Scientist: The target is a VOC domain-containing protein from a Poribacteria bacterium: MHQEGKINNWFNYKRPCGPKCISSILEKGVAKMPEITAQSFNHVALWVKDVRKSADWYVEYLGLQEASASEHRIFLKLADGGVLALFETSDTDKIGTGVHHLAFNLPNQQEVSALETLRQQNISLLQRGPNLSFQDPDGYWIHFS

The starting design is a 65-residue minibinder: SSLEEAMDAIMKASSEVDKYLDKEIERLKAEEGKAEEAEKLKKAADELAEEFLNIYGKMRQLAQQ

Modelled complex:
Amino acid sequence: MHQEGKINNWFNYKRPCGPKCISSILEKGVAKMPEITAQSFNHVALWVKDVRKSADWYVEYLGLQEASASEHRIFLKLADGGVLALFETSDTDKIGTGVHHLAFNLPNQQEVSALETLRQQNISLLQRGPNLSFQDPDGYWIHFS
Amino acid sequence: SSLEEAMDAIMKASSEVDKYLDKEIERLKAEEGKAEEAEKLKKAADELAEEFLNIYGKMRQLAQQ
């Protein structure tokens, strides 16, 4: 997509030919498109059936921190300050559609002990390709990286 | 840090606004013939909550500099 001008409006959305192409453009000394380099996830938002149930699940099993709460919306913080945002919907067509899975980092290479803890807490684990995975209350697939 | 405290304050403000709007949404859902208005308010409340997430995210980006 061609951006008109520099960074226009983050709220309206939004690339170049790639990192190597950007380097070539700089060598030619020609005016260039603004460089876009996404740094990290600010947040991910999920449609869920029951925000209280989902939030309690993520707090209990993945240690997220509840930062904002209401009847229809609950925001959870990860350890790095990123946000998993839960939005209530009764529209089941919105739930899970298009999300293949979520993957969370663990500190200090804790994957083996974390999976054992989840098993002891009666979370069902399923081998999905190379990853032992599990589901949240709405069926969103999760594994650790 | 004081920026981390401000980020927490943004989340608290988002929560209080959400609680207020959620009460209004539920009041409308309970009134006969008001379901469409309740859904419009819920959509607007969802969008406002995303603005709080954007403010929080900008502050987090600054804190990481």
């Amino acid at each position: 997509m061609h951006q008109e001008g520099k960074i226009n409006n983050w709220f309206n959305y939004k690339r170049p030919c790639g990192p190597k192409c950007i380097s070539s453009i700089l060598e030619k000394g020609v005016a260039k498109m603004p460089e876009i380099t996404a740094q990290s996830f600010n947040h991910v938002a999920l449609w869920v059936k029951d925000v209280r149930k989902s939030a309690d699940w993520y707090v209990e099993y993945l240690g997220l921190q509840e930062a904002s709460a209401s009847e229809h919306r609950i925001f959870l913080k990860l350890a790095d300050g990123g946000v998993l945002a839960l939005f209530e919907t009764s529209d089941t067509d919105k739930i899970g559609t298009g999300v293949h899975h979520l993957a969370f980092n663990l500190p200090n290479q804790q994957e083996v002990s974390a999976l054992e803890t989840l098993r002891q807490q009666n979370i069902s684990l399923l081998q999905r390709g190379p990853n032992l995975s599990f589901q949240d209350p709405d069926g969103y697939w999760i594994h650790f990286s | 840090s004081s920026l981390e405290e401000a980020m927490d304050a943004i989340m608290k403000a988002s929560s209080e606004v959400d609680k207020y709007l959620d009460k209004e949404i539920e009041r409308l859902k309970a009134e006969e013939g008001k379901a469409e208005e309740a859904e419009k308010l819920k959509k607007a409340a969802d969008e406002l909550a995303e603005e709080f997430l954007n403010i929080y995210g900008k502050m987090r980006q600054l804190a990481q500099q």

How does it sit?

Colleague: Two helices lie across the target's strands and adjoining loops. The first follows target residues Ala67 to Arg73, and the second crosses target Phe75 and Phe87 toward the loop at Asp80. The complexes are modeled, so every structure and binding outcome here is computed rather than measured.

Scientist: The first candidate is D18S/R60W. Binder Asp18 touches target Ser70 and forms a salt bridge with Arg73. Binder Arg60 pairs with target Asp80 and hydrogen-bonds to the backbone of Phe41, Asp80 and Gly81. Does it gain or lose predicted affinity?

Colleague: It gains predicted affinity and becomes the template. Ser18 hydrogen-bonds to target Arg73. Trp60 keeps the backbone bond to target Asp80 and lies over Asp80, Gly81 and Gly82. Glycines leave backbone exposed, which may suit a flat ring, though either mutation could be responsible.

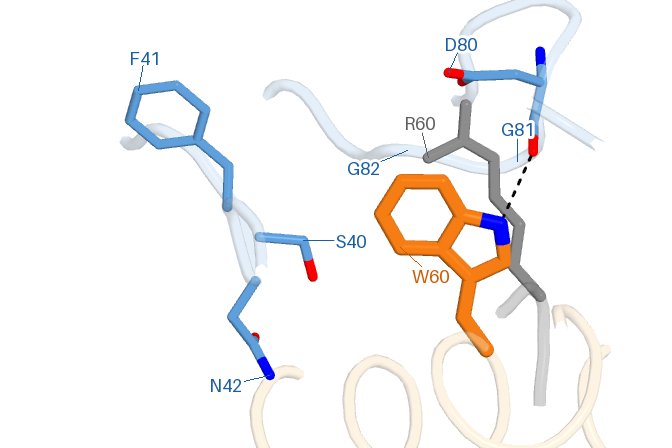
R60W near target Asp80, Gly81 and Gly82, with the old side chain gray, the new one orange and target residues blue. These views use one predicted model apiece and draw its polar contacts as dashes; the text goes by what most predictions agree on, which may be fewer bonds.

Scientist: In I25V/L53S, binder Ile25 grazes target His72 and Arg73, while binder Leu53 nestles among target His43, Phe75, Ala85 and Phe87. Is this a stronger predicted binder than the template?

Colleague: No, it is predicted to be far weaker, with no reliable placement on the target. A small polar serine probably leaves that hydrophobic patch uncovered, although I25V may contribute.

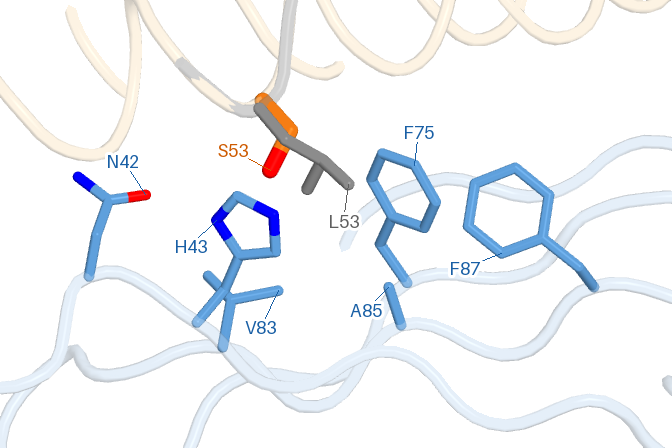
L53S beside target His43, Phe75, Ala85 and Phe87.

Scientist: L53N/G57S changes the same leucine, plus binder Gly57, which just reaches target Asn42. Does it bind less well in the model?

Colleague: Yes, far less well, and the model finds no convincing arrangement. Asparagine is close to leucine in size, so polarity may be the trouble, but the added side chain at 57 could also matter.

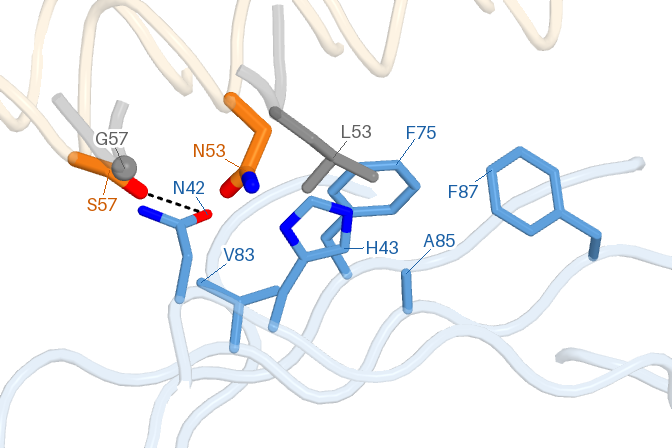
L53N/G57S near target Asn42, His43, Phe75 and Phe87.

Scientist: Next is A45R/Y56S. Binder Ala45 brushes target Arg73. Binder Tyr56 rests against target Lys77 and Val83 and hydrogen-bonds to the Gly81 backbone. Would it bind less well?

Colleague: Yes, far less well by prediction, and its position is uncertain. Serine cannot span the tyrosine's contacts, and a new arginine might repel target Arg73. Either could explain it.

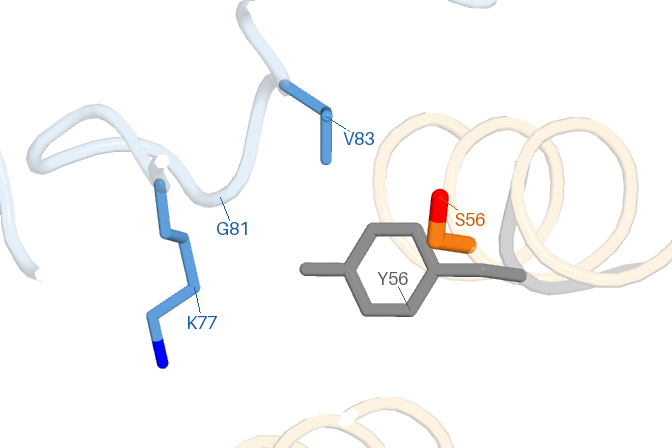
Y56S beside target Lys77, Gly81 and Val83.

Scientist: Consider S18D/D22E. Binder Ser18 bonds to target Arg73. Binder Asp22 hydrogen-bonds to target Ser70 and the backbone of Glu71 and His72, and forms a salt bridge with Arg73. Weaker or stronger?

Colleague: Weaker, the model predicts. Asp18 regains its salt bridge to target Arg73. Glu22 keeps the hydrogen bonds but loses its own bridge and sits near the like charge of target Glu71. Binder Glu26 also loses hold of that loop, suggesting the longer acid fits awkwardly.

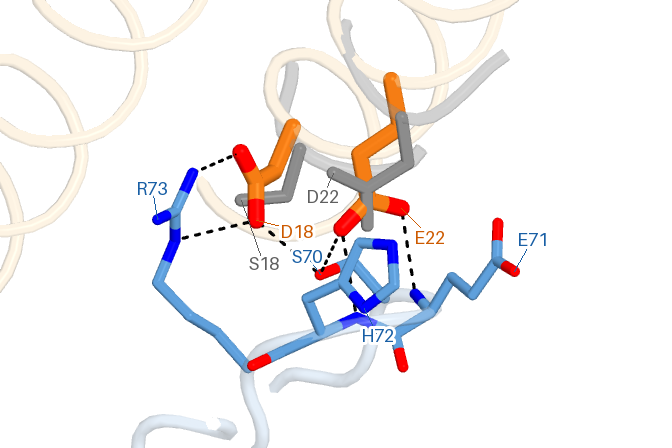
S18D/D22E along target Ser70, Glu71, His72 and Arg73.

Scientist: D22Y/K42Q replaces that same aspartate and binder Lys42, which touches target His72 and bonds to the Glu88 backbone. Which way does predicted binding move?

Colleague: Sharply downward, with no trustworthy complex to inspect. A bulky, neutral tyrosine is unlikely to reproduce the aspartate's compact network, and the lysine's contacts may be lost too.

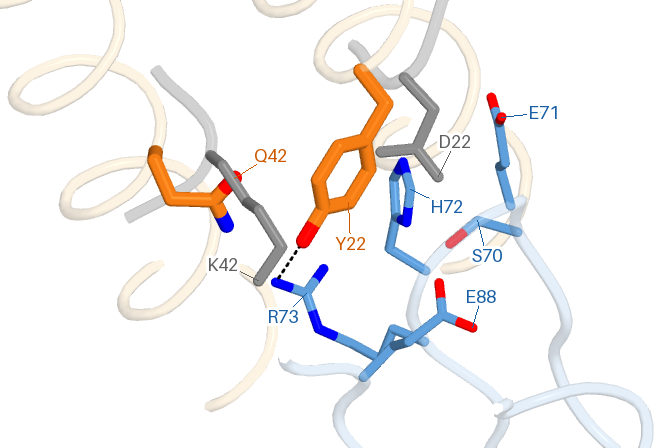
D22Y/K42Q near target Ser70 to Arg73 and Glu88.

Scientist: In S15Q/K19Q, binder Ser15 touches target Ser68 and makes backbone hydrogen bonds with Ser68 and Ala69. Binder Lys19 leans on target Ser70. Is affinity gained or lost?

Colleague: Predicted affinity is gained, and this becomes the template. Gln15 preserves the serine's contacts, while Gln19 still touches target Ser70 and adds a bond to the Ala69 backbone. Amides suit an exposed strand backbone, so that bond may help, though the two mutations aren't separated.

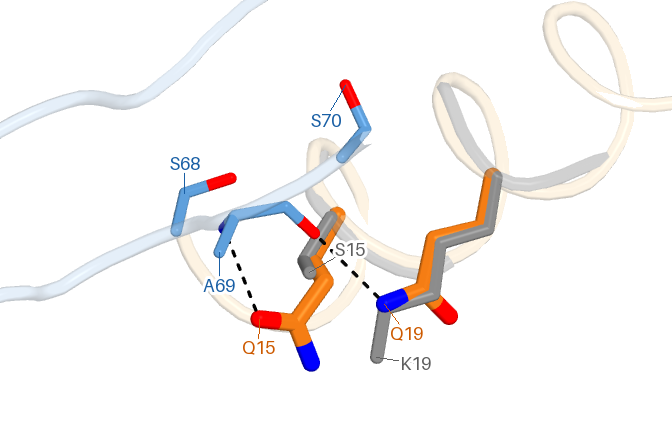
S15Q/K19Q along target Ser68, Ala69 and Ser70.

Scientist: Now E26I/D46Y. Binder Glu26 hydrogen-bonds to target His72 and lies against Glu71 despite their like charges. Binder Asp46 pairs with target Arg73 and touches Phe87. Is this a stronger binder?

Colleague: No, far weaker in the prediction, which settles on no clear binding mode. Removing both acids presumably sacrifices a hydrogen bond and a salt bridge, outweighing any relief from repulsion.

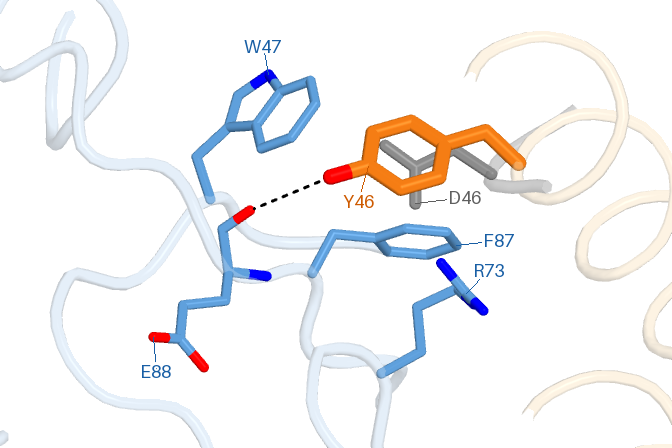
D46Y near target Trp47, Arg73 and Phe87.

Scientist: S14A/K42V changes binder Ser14, which skims target Ser68 and Phe75, and Lys42, with its contacts to target His72 and Glu88. Does it bind less well?

Colleague: Yes, it is predicted to bind less well. Ala14 makes the same faint contacts, but Val42 has no lasting partner. The likelier cost is losing lysine's reach and its ability to donate a hydrogen bond.

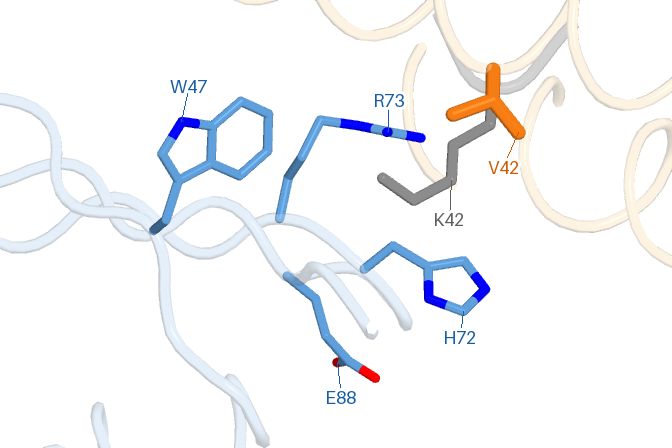
K42V near target His72 and Glu88.

Scientist: D46N/G57T alters the binder aspartate paired with target Arg73 and the glycine bordering target Asn42. Would it bind less well?

Colleague: Yes, much less well in the model. Asn46 still touches target Phe87, but a neutral hydrogen bond to Arg73 replaces the salt bridge. Thr57 bonds to target Asn42, while binder Leu53 shifts from target Ala85 and Phe87 toward Val83. Both the lost charge and that shift are plausible causes.

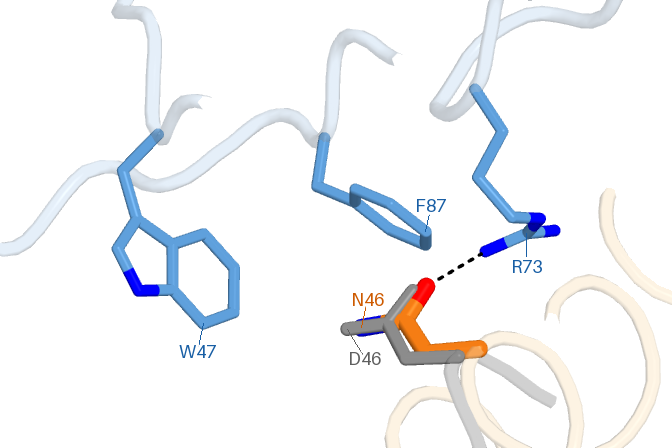
D46N beside target Arg73 and Phe87.

Scientist: With Q19G/Y56F, the starting points are binder Gln19, bonded to the target's Ala69 backbone, and Tyr56, bonded to its Gly81 backbone. Weaker or stronger?

Colleague: Predicted weaker. Phe56 keeps the ring contacts with target Lys77 and Val83 but lacks the hydroxyl, and Gly19 hardly reaches target Ser70. Both hydrogen bonds disappear, and glycine may also loosen the helix.

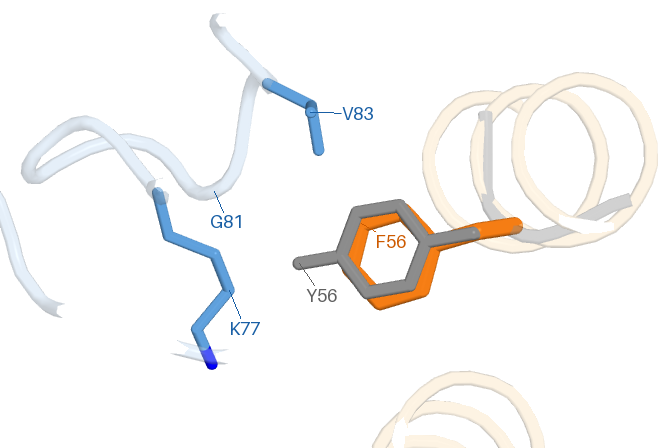
Y56F beside target Lys77, Gly81 and Val83.

Scientist: E26L/A45M changes binder Glu26, against target Glu71 and His72, and Ala45, at the edge of target Arg73. In which direction does binding go?

Colleague: Steeply down by prediction, without a dependable docked structure. Leucine cannot hydrogen-bond to target His72 as the glutamate does, and methionine might crowd Arg73.

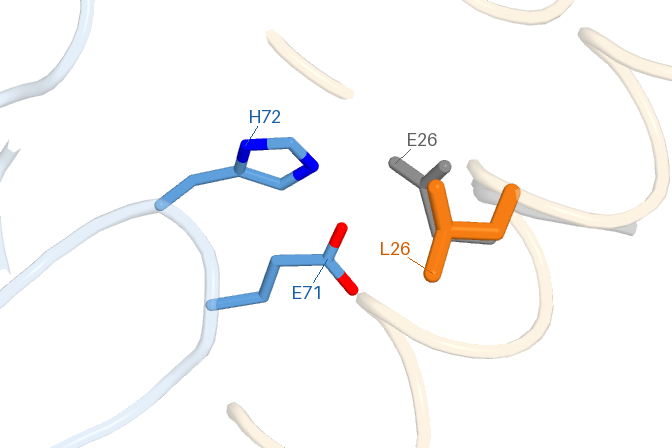
E26L near target Glu71 and His72.

Scientist: E26V/D46S replaces the binder acids that engage target His72 and Arg73. Does it gain or lose affinity?

Colleague: It loses a great deal of predicted affinity, and where it would sit is unclear. With smaller replacements faring like E26I/D46Y, lost polar interactions seem a better explanation than bulk alone. Which acid matters more is unresolved.

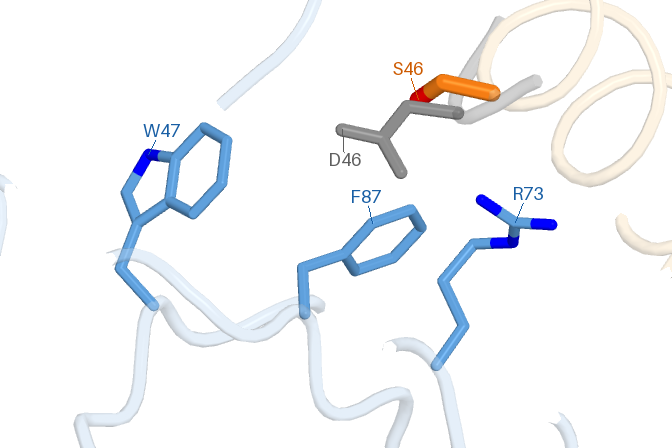
D46S near target Arg73 and Phe87.

Scientist: D22E/K42V changes binder Asp22, on the target's Ser70 to Arg73 stretch, and Lys42, which reaches target His72 and Glu88. Is it stronger than the template?

Colleague: No, its predicted binding is far weaker. Val42 again has no stable contact. Glu22 keeps the salt bridge to target Arg73 this time, yet sits near Glu71, and binder Glu26 again loses its contacts. The extra length may disturb the fit even with the bridge intact.

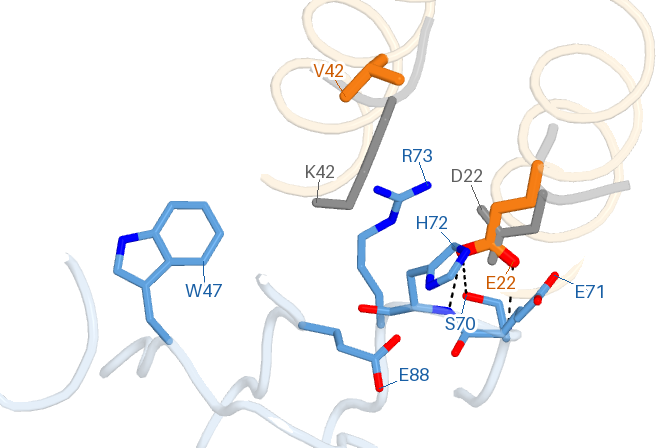
D22E/K42V near target Ser70 to Arg73 and Glu88.

Scientist: L62E/A63L changes two residues near the binder's C-terminus, neither in regular contact with the target. Does it bind less well?

Colleague: No, it is predicted to bind better and becomes the template. Neither new residue engages the target, and hydrogen bonds from binder Gln15 to target Ser68 and binder Glu50 to target His43 drop out. The contacts don't explain the gain.

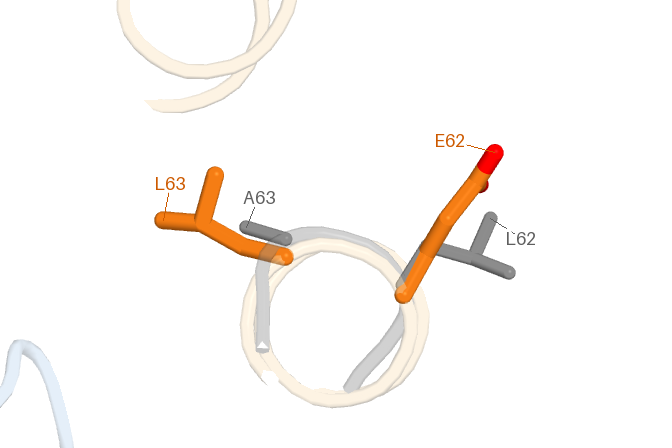
L62E/A63L, with no target residue close enough to be drawn.

Scientist: A45V/L53F enlarges binder Ala45, on the fringe of target Arg73, and Leu53, amid target His43, Phe75, Ala85 and Phe87. Would it bind less well?

Colleague: Yes, less well in the model. Val45 now presses against target Arg73. Phe53 gains target Val83 and a backbone hydrogen bond with Asn42 but loses Phe87, while binder Trp60 loses packing against target Asp80 and Gly81. The added bulk may displace the second helix.

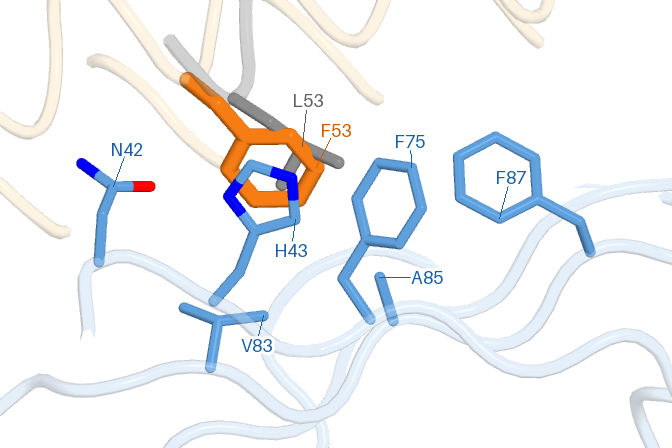
L53F among target His43, Phe75, Val83, Ala85 and Phe87.

Scientist: Q19E/D22E changes binder Gln19, which contacts target Ala69 and Ser70, and Asp22, bonded along target Ser70 to Arg73. Weaker or stronger?

Colleague: Much weaker, as predicted from the complex. Glu19 loses the backbone bond, probably because a carboxylate cannot donate one. Glu22 loses target His72 and Arg73 and lies near the negative Glu71. Binder Glu26 lets go of the loop, as in every candidate with D22E.

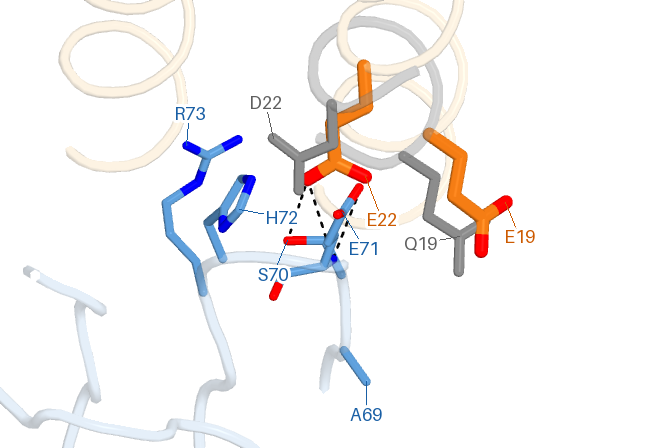
Q19E/D22E along target Ala69 to Arg73.

Scientist: In W60T/Q61T, binder Trp60 covers target Asp80 to Gly82, and binder Gln61 hydrogen-bonds to target Gln39. Which way does binding change?

Colleague: Predicted binding drops steeply. Both threonines make only glancing contact, and binder Tyr56 loses its bond to target Gly81. Short side chains apparently cannot reach these loops.

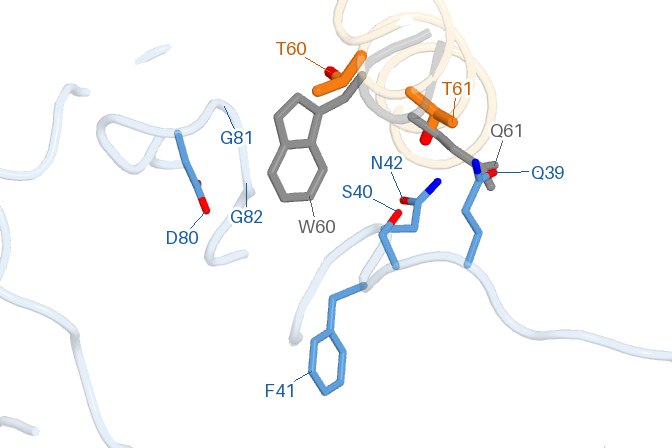
W60T/Q61T near target Gln39, Ser40, Asp80 and Gly81.

Scientist: Which design is best overall?

Colleague: The template carrying S15Q/D18S/K19Q/R60W/L62E/A63L, which is predicted to bind far better than the start, with a confidently modeled interface: SSLEEAMDAIMKASQEVSQYLDKEIERLKAEEGKAEEAEKLKKAADELAEEFLNIYGKMWQELQQ

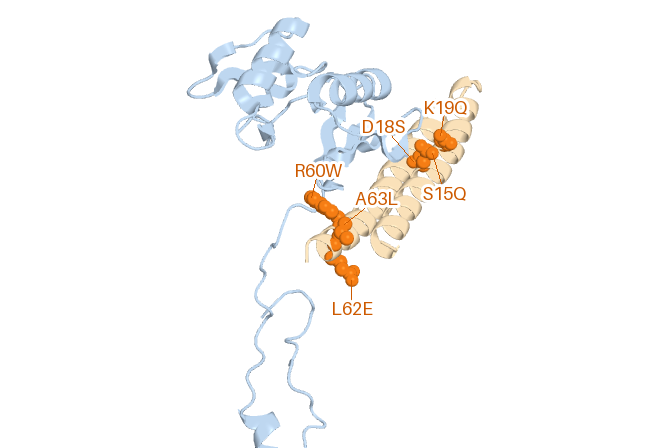
The final complex, with the target pale blue, the binder pale orange and side chains that differ from the start as orange spheres.

Scientist: What does this target want from a binder?

Colleague: The predictions favor a hydrophobic center with polar contacts around it, though paired mutations leave individual contributions uncertain. On the binder's second helix, they favor a medium-sized aliphatic Leu53 against target Phe75 and Phe87, Tyr56 with its hydroxyl toward target Gly81, and a broad Trp60 over the glycine loop, with Gln61 reaching target Gln39.

Around target His72 and Arg73, they favor a short acid at binder position 22, acids at 26 and 46, and the long Lys42. Glutamines at 15 and 19 and serine at 18 suit the target's Ser68 to Arg73 stretch.

They argue against lengthening binder Asp22, removing the acids at 26 and 46, making position 53 polar or aromatic, and shortening 42, 56 or 60. Every candidate that enlarges Ala45 or Gly57 also fares worse in the models, so those are best left small.